The target was prephenate dehydratase from Lactobacillaceae.

Target sequence: MQIHTLGPKTTDSYNAYQYACQHLEGVRKYDVSLHPSFQDIYAKLDQYHGDLFLVPVAYRNSDGTNWTDNNLIFGQQLSIVNCFHLPLRTMVLVQNKNCQNGRSIIHPSTIGILNNCLPTIDTQKIKFVTSKPLALSTFLEQHFQFGIFSYGDFEPHDTDQYQILTRLNPHMIWCLYQIK

Starting minibinder sequence: KKYRFFSEIVYDKEKKKYLVFFYLQDLETGEKQEIAAFPTKEPKKNFLIDEEFESNNGILPFQ

Structure prediction before any mutation:
Amino acid sequence: MQIHTLGPKTTDSYNAYQYACQHLEGVRKYDVSLHPSFQDIYAKLDQYHGDLFLVPVAYRNSDGTNWTDNNLIFGQQLSIVNCFHLPLRTMVLVQNKNCQNGRSIIHPSTIGILNNCLPTIDTQKIKFVTSKPLALSTFLEQHFQFGIFSYGDFEPHDTDQYQILTRLNPHMIWCLYQIK
Amino acid sequence: KKYRFFSEIVYDKEKKKYLVFFYLQDLETGEKQEIAAFPTKEPKKNFLIDEEFESNNGILPFQ
């Protein structure tokens, strides 16, 4: 039996899985299954009967549906069995000084951070990706003016080309489901 | 800003099950938001949570 969450092992979701193993009864008996996106898990719930599913309650899909919406959409397939608080690793909003195209690369769940820090951002130029590590790799490899990702992952690449615009350690509440 | 994340466990006599509620409360305003509610036949120790924390960078419970 498995516990499903977002990979790779560098995600906050994997860190939350490790926390759940240490602090929640019965989680350690499940083998972790890391997915490229939360949508991949939601799309395959009928294949995972009896498994666990771990998701942050601030999750937002690229189409704007959020964790609350998904509770209604998938309510017949999911049972909440616990919630817990675990902060995220330090997150940074970074500007590439060599890029003036107004484009942003983020996970959709961080759009509120982007809008708060850059209220004049062109929302039509936001590209969504399925994880913060993917946002970082895309930011480094392609032409984006702004990105949001974990500082620990960005720090080895931090040169004078880049400006950190803000740093935060968001608090997160995590939901643990049993898949019916 | 100061917040409280806590649970409440209530027995529902009609359904013969416990209900577990998780709340996030803004301690400056007193406003309380229900994060989750679910039934259980057996209340477990790890459902009993009461944590206070401060955030200078905002809270992302639902964004």

None of these binders was made or assayed, so every structure and binding effect described here is a prediction.

The first candidate combined A37->S in binder strand 3 with L48->K in a loop, and computed binding went up. Neither position touched the target steadily before or after, so the contacts did not explain the gain. Both mutations entered the parent sequence, the best design at each stage.

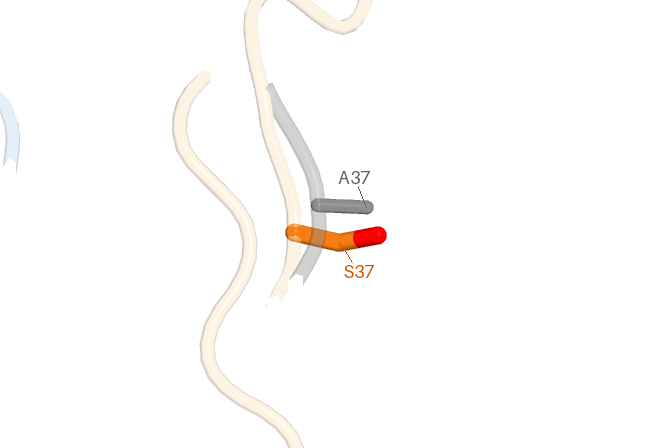
Binder A37->S, with no target residue close enough to draw; close-ups show old side chains in gray, new ones in orange and target residues in blue. Dashes in these pictures mark polar contacts in a single prediction; the text goes by what most predictions agree on, which may be fewer bonds.

Adding K13->E in a loop and I49->V in strand 4 gave a better predicted binder. Again, neither the old nor the new residues held a steady target contact, leaving the cause unclear. Both were carried forward.

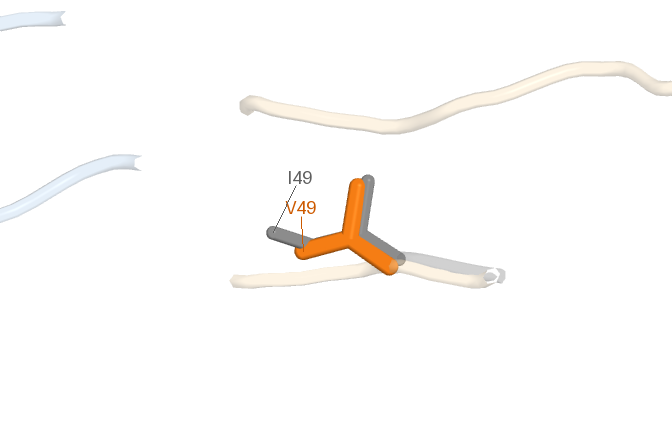
Binder I49->V, with no target residue near enough to be drawn.

F5->H in strand 1, together with F53->P in strand 4, was predicted to diminish binding sharply. In the parent sequence, F5 lay against target C83, F84, H85 and I173, and F53 against target H85 and H171. The candidate could not be placed reliably on the target. Histidine may have been too polar for this patch, or proline may have disrupted the strand. Neither was kept.

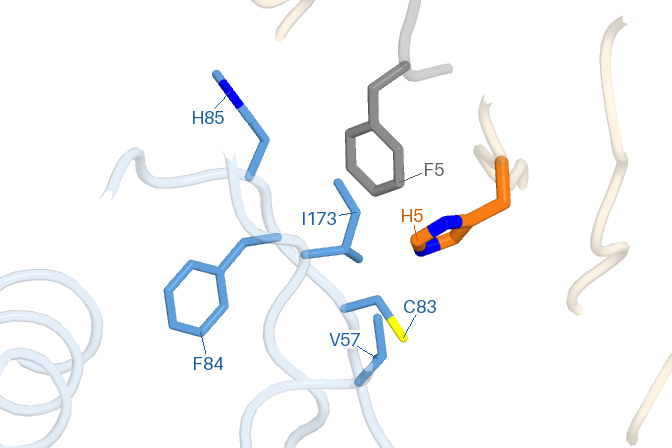
Binder F5->H near target C83, F84, H85 and I173, with the candidate laid onto the earlier pose.

With F22->L in strand 2 and A36->L in strand 3, the modelled interaction got much weaker. F22 had rested on target N82 and C83, and A36 on target I80, but no dependable binding arrangement emerged for the candidate. Loss of the flat ring or crowding at the alanine site could have been responsible, and the pair was discarded.

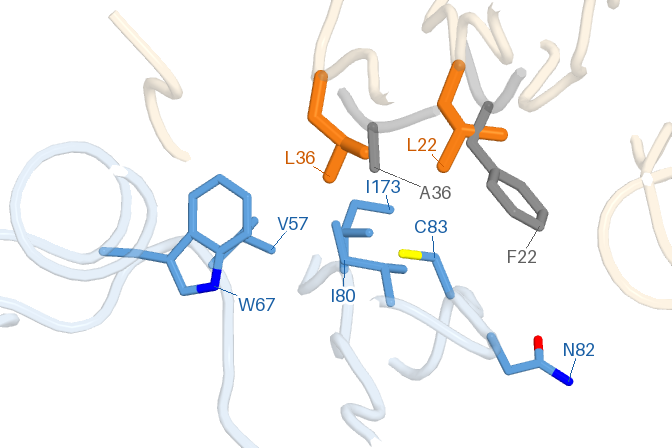
Binder A36->L and F22->L near target V57, W67, I80, N82, C83 and I173.

The next candidate carried F38->H in strand 3 and E54->A in strand 4, and computed binding fell steeply. Binder F38 had covered target I80, V81 and N82, while E54 made a backbone hydrogen bond to target H171. The candidate's placement was uncertain. A polar ring plausibly suited the isoleucine and valine poorly, although the two mutations were not separated. Both were dropped.

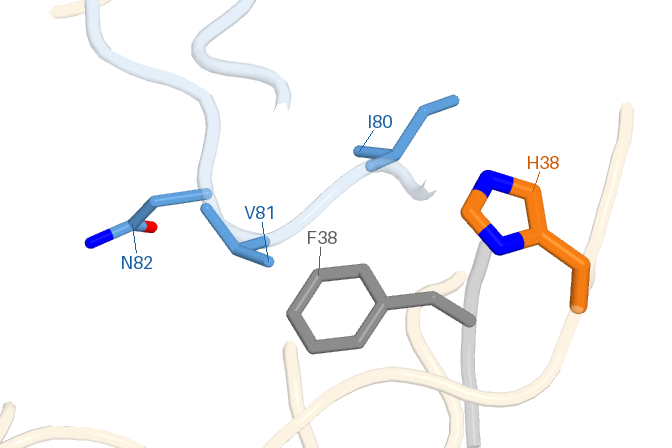
Binder F38->H beside target I80, V81 and N82, with the candidate laid onto the earlier pose.

On its own, F5->L was expected to hurt binding severely. The strand 1 ring that spanned target C83, F84, H85 and I173 gave way to a smaller, branched side chain, and no reliable pose remained. Hydrophobic character alone was apparently insufficient in this background, and the parent sequence retained F5.

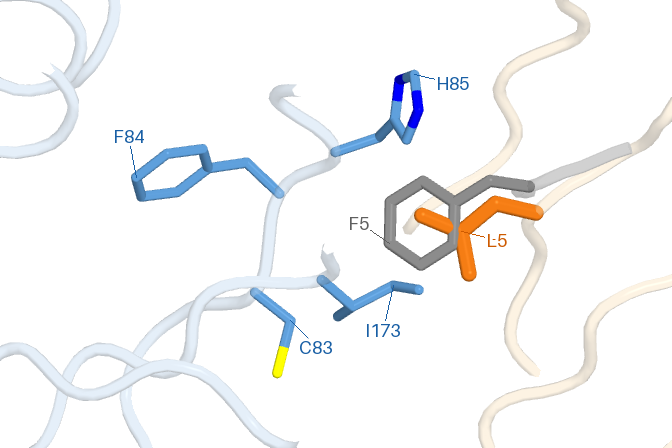
Binder F5->L beside target C83, F84, H85 and I173.

Pairing F22->L with the loop mutation N57->Q produced a far poorer predicted binder. L22 still reached target C83 but no longer N82. The longer Q57 stayed against target L168 but lost the hydrogen bond to the backbone of target R167. Binder I59 picked up target I173, while binder F5, A36 and F38 lost target C83, I80 and N82, respectively. Both candidates containing L22 had fared badly, suggesting that the ring mattered, though L22 was never tried alone. The pair was rejected.

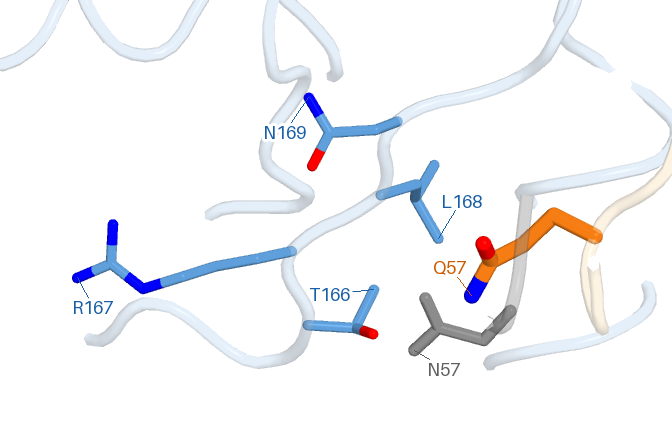
Binder N57->Q near target T166, R167, L168 and N169.

When F5->L was combined with E51->D in strand 4, the modelled interaction got stronger. L5 touched target H85 and I173, giving up C83 and F84. The shorter D51 preserved the hydrogen bond to target H85 and also packed against it. The binder shifted: F22 reached target I173, A36 moved from target I80 to V57 and W67, and binder F38 left target V81 and N82. Since F5->L alone had been very unfavorable in the same parent sequence, D51 made the difference, perhaps by supporting a pose that suited leucine. Both were adopted.

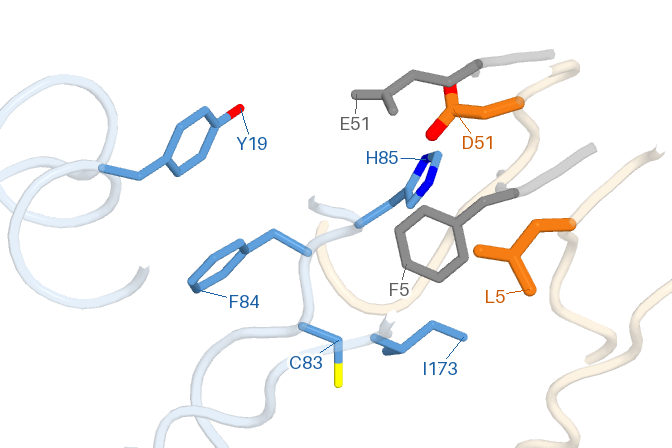
Binder F5->L and E51->D near target Y19, C83, F84, H85 and I173.

The loop mutations N46->P and L60->I were together expected to hurt binding greatly. N46 had hydrogen-bonded to the backbone of target V81 and rested on N82, while L60 touched target M172. The candidate had no trustworthy pose. Proline cannot donate a hydrogen bond and isoleucine branches closer to the backbone than leucine, so either could have disturbed its loop. Neither was retained.

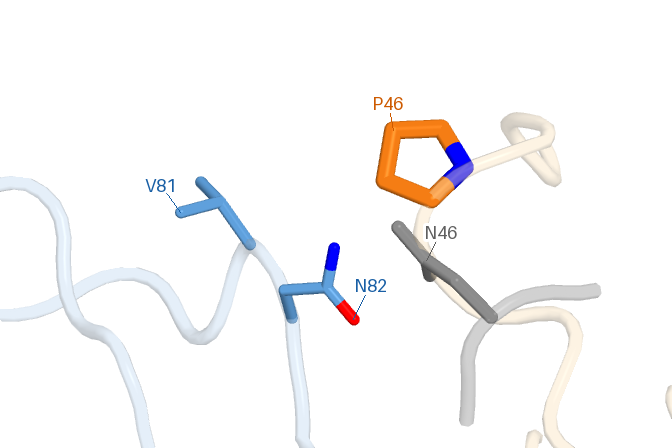
Binder N46->P beside target V81 and N82.

V49->I, which restored the starting residue in strand 4, was predicted to boost binding. Valine had only grazed target C83 and H85, whereas isoleucine packed against target C83, F84 and I173. Binder K44 also gained target V81 and F47 gained N82 and C83, although binder L60 lost target M172. Position 49 had made no steady contact earlier, so the extra carbon probably became useful in the shifted pose, covering surface that F5 had vacated. I49 joined the parent sequence.

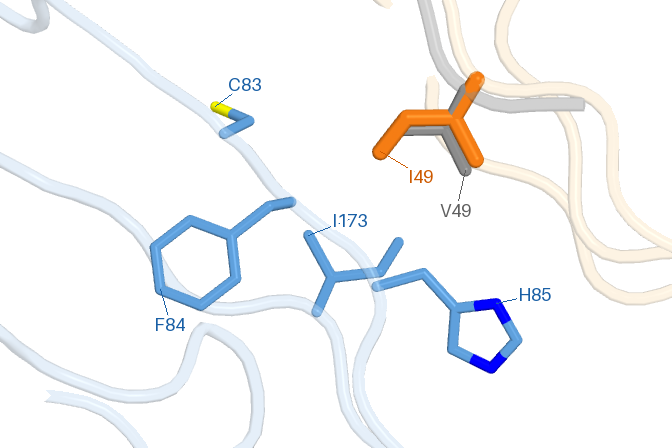
Binder V49->I against target C83, F84, H85 and I173.

Computed binding went down sharply with L5->W in strand 1 and Q63->L at the C-terminus. W5 added target C83 and F84 to H85 and I173, and L63 settled on target A58, whereas glutamine had only brushed S109. The binder shifted, with its F38 regaining target V81 and N82 and its N46 meeting target L24. However, binder F22 lost target I173, and binder A36 and F38 both left target W67. The bulky tryptophan may have displaced the binder from a better fit, but its effect was not isolated. Both were set aside.

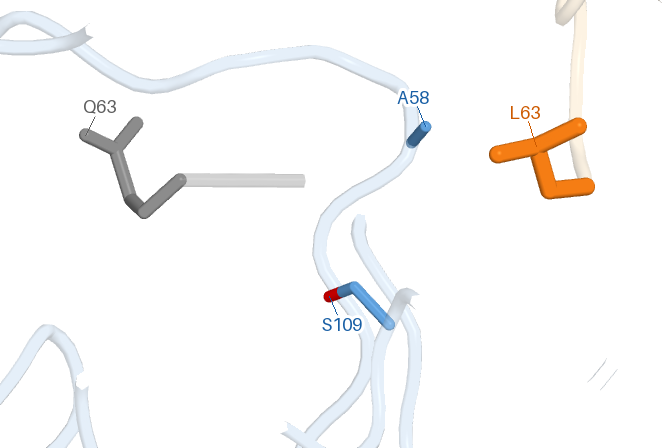
Binder Q63->L near target A58 and S109, with the old binder laid onto the new pose.

The loop mutation E42->L left computed binding essentially unchanged. Neither side chain engaged the target steadily. Binder K44 lost target V81 and F47 lost target N82 and C83, which suggested that these contacts contributed little. The parent sequence kept E42.

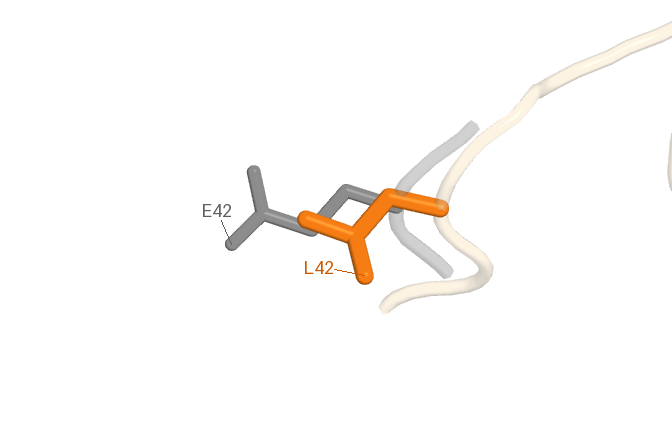
Binder E42->L, with no target residue within drawing range.

N57->T, in the loop after strand 4, yielded a better predicted binder. Threonine preserved the hydrogen bond to the backbone of target N169 and the packing on P170, while exchanging target L168 for I113. Its hydroxyl and methyl groups plausibly suited a site offering both a backbone partner and nonpolar surface. Binder S37 also gained a backbone hydrogen bond to target T68, L60 reached target P170, and F62 reached target F38. The mutation was carried forward.

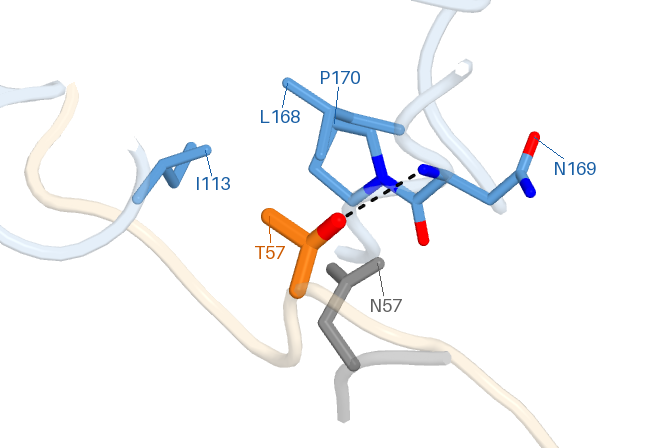
Binder N57->T among target I113, L168, N169 and P170.

In the same loop, N56->Q was predicted to diminish binding. Asparagine had hydrogen-bonded to the backbones of target R167 and N169 while lying against L168. Glutamine held on to L168 and N169 but lost R167, probably because its amide reached too far. Binder F62 also lost its contact with target F38 and its backbone bond to target A58. N56 stayed.

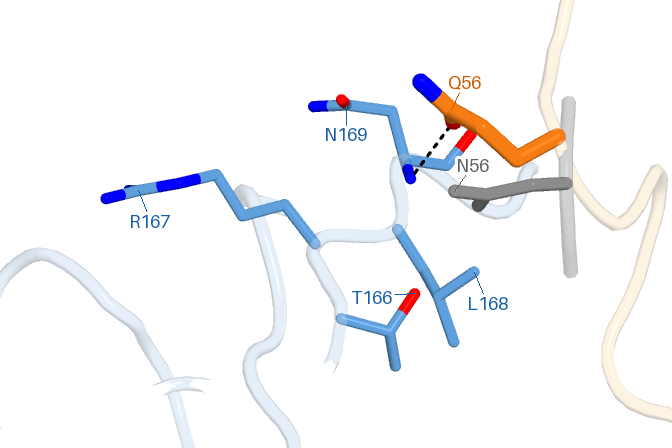
Binder N56->Q near target T166, R167, L168 and N169.

The modelled interaction got weaker with T57->E and F62->L, both in the C-terminal loop. E57 retained target P170 but lost I113 and the hydrogen bond to N169. F62 had nestled among target D12, F38, P56, L88, M172 and W174, with backbone bonds to target A58 and R60. Leucine gave up D12, F38 and the A58 bond. A charge beside nonpolar surface and a less completely filled pocket could each have contributed, and neither mutation was kept.

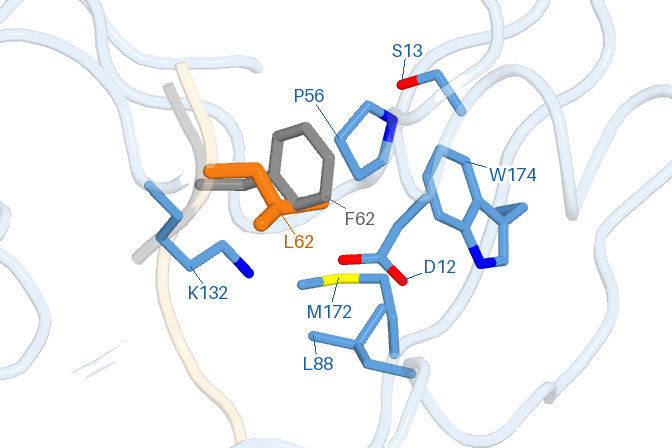
Binder F62->L among target D12, S13, P56, L88, K132, M172 and W174.

A candidate with S55->T in strand 4 and F62->H in the C-terminal loop was expected to hurt binding. T55 maintained the hydrogen bond to the backbone of target N169 and added packing on H171, while binder N56 lost target L168. H62 kept the backbone bond to target A58 but lost the one to R60, leaving the pocket to rest on target S109. The polar ring was the likelier cause, though it was not tried alone. Both were discarded.

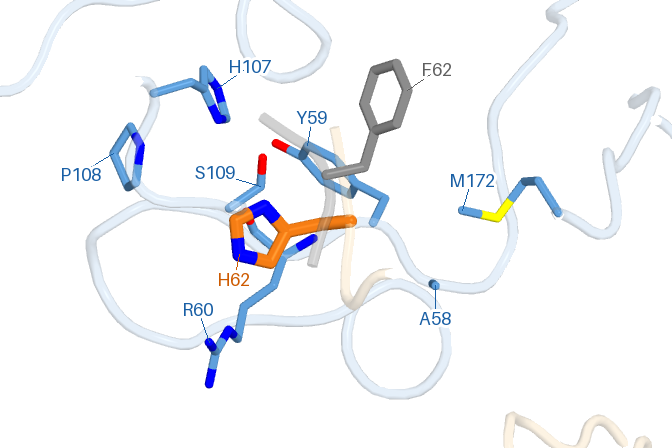
Binder F62->H near target A58, Y59, R60, H107, P108, S109 and M172.

The best design overall was the candidate that introduced N57->T. It was a far better predicted binder than the starting sequence, with a confidently modelled interface, and carried F5->L, K13->E, A37->S, L48->K, E51->D and N57->T.

Final sequence: KKYRLFSEIVYDEEKKKYLVFFYLQDLETGEKQEIASFPTKEPKKNFKIDDEFESNTGILPFQ

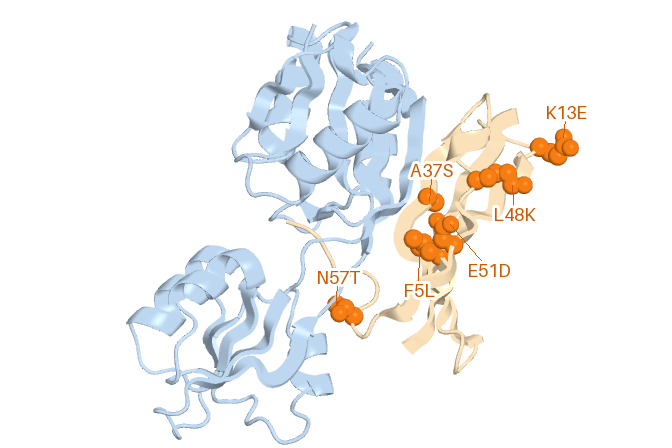
The final complex, with the target in pale blue, the binder in pale orange and side chains that differ from the start as orange spheres.

Overall, the predictions favored hydrophobic coverage of the target strands around C83, F84, H85 and I173. Binder L5, F22, I49 and F53 supplied it, with leucine at position 5 favored only alongside the short acidic D51 at target H85. Nearby, a small A36 and an aromatic F38 met target W67, and N46 hydrogen-bonded to target V81 and N82. Along target R167 to P170, the preferred binder residues were short and polar, namely S55, N56 and T57, with T57 also reaching target I113. Binder L60 lay on target M91, I113 and P170, and phenylalanine at position 62 best filled the pocket lined by target F38, P56, L88, M172 and W174.

The predictions disfavored lengthening binder N56. They also argued against longer polar residues at position 57, histidine or leucine in place of the interface phenylalanines at 22, 38 and 62, histidine or tryptophan at 5, extra bulk at 36, and proline at 46 or 53, although these were examined only in paired mutations.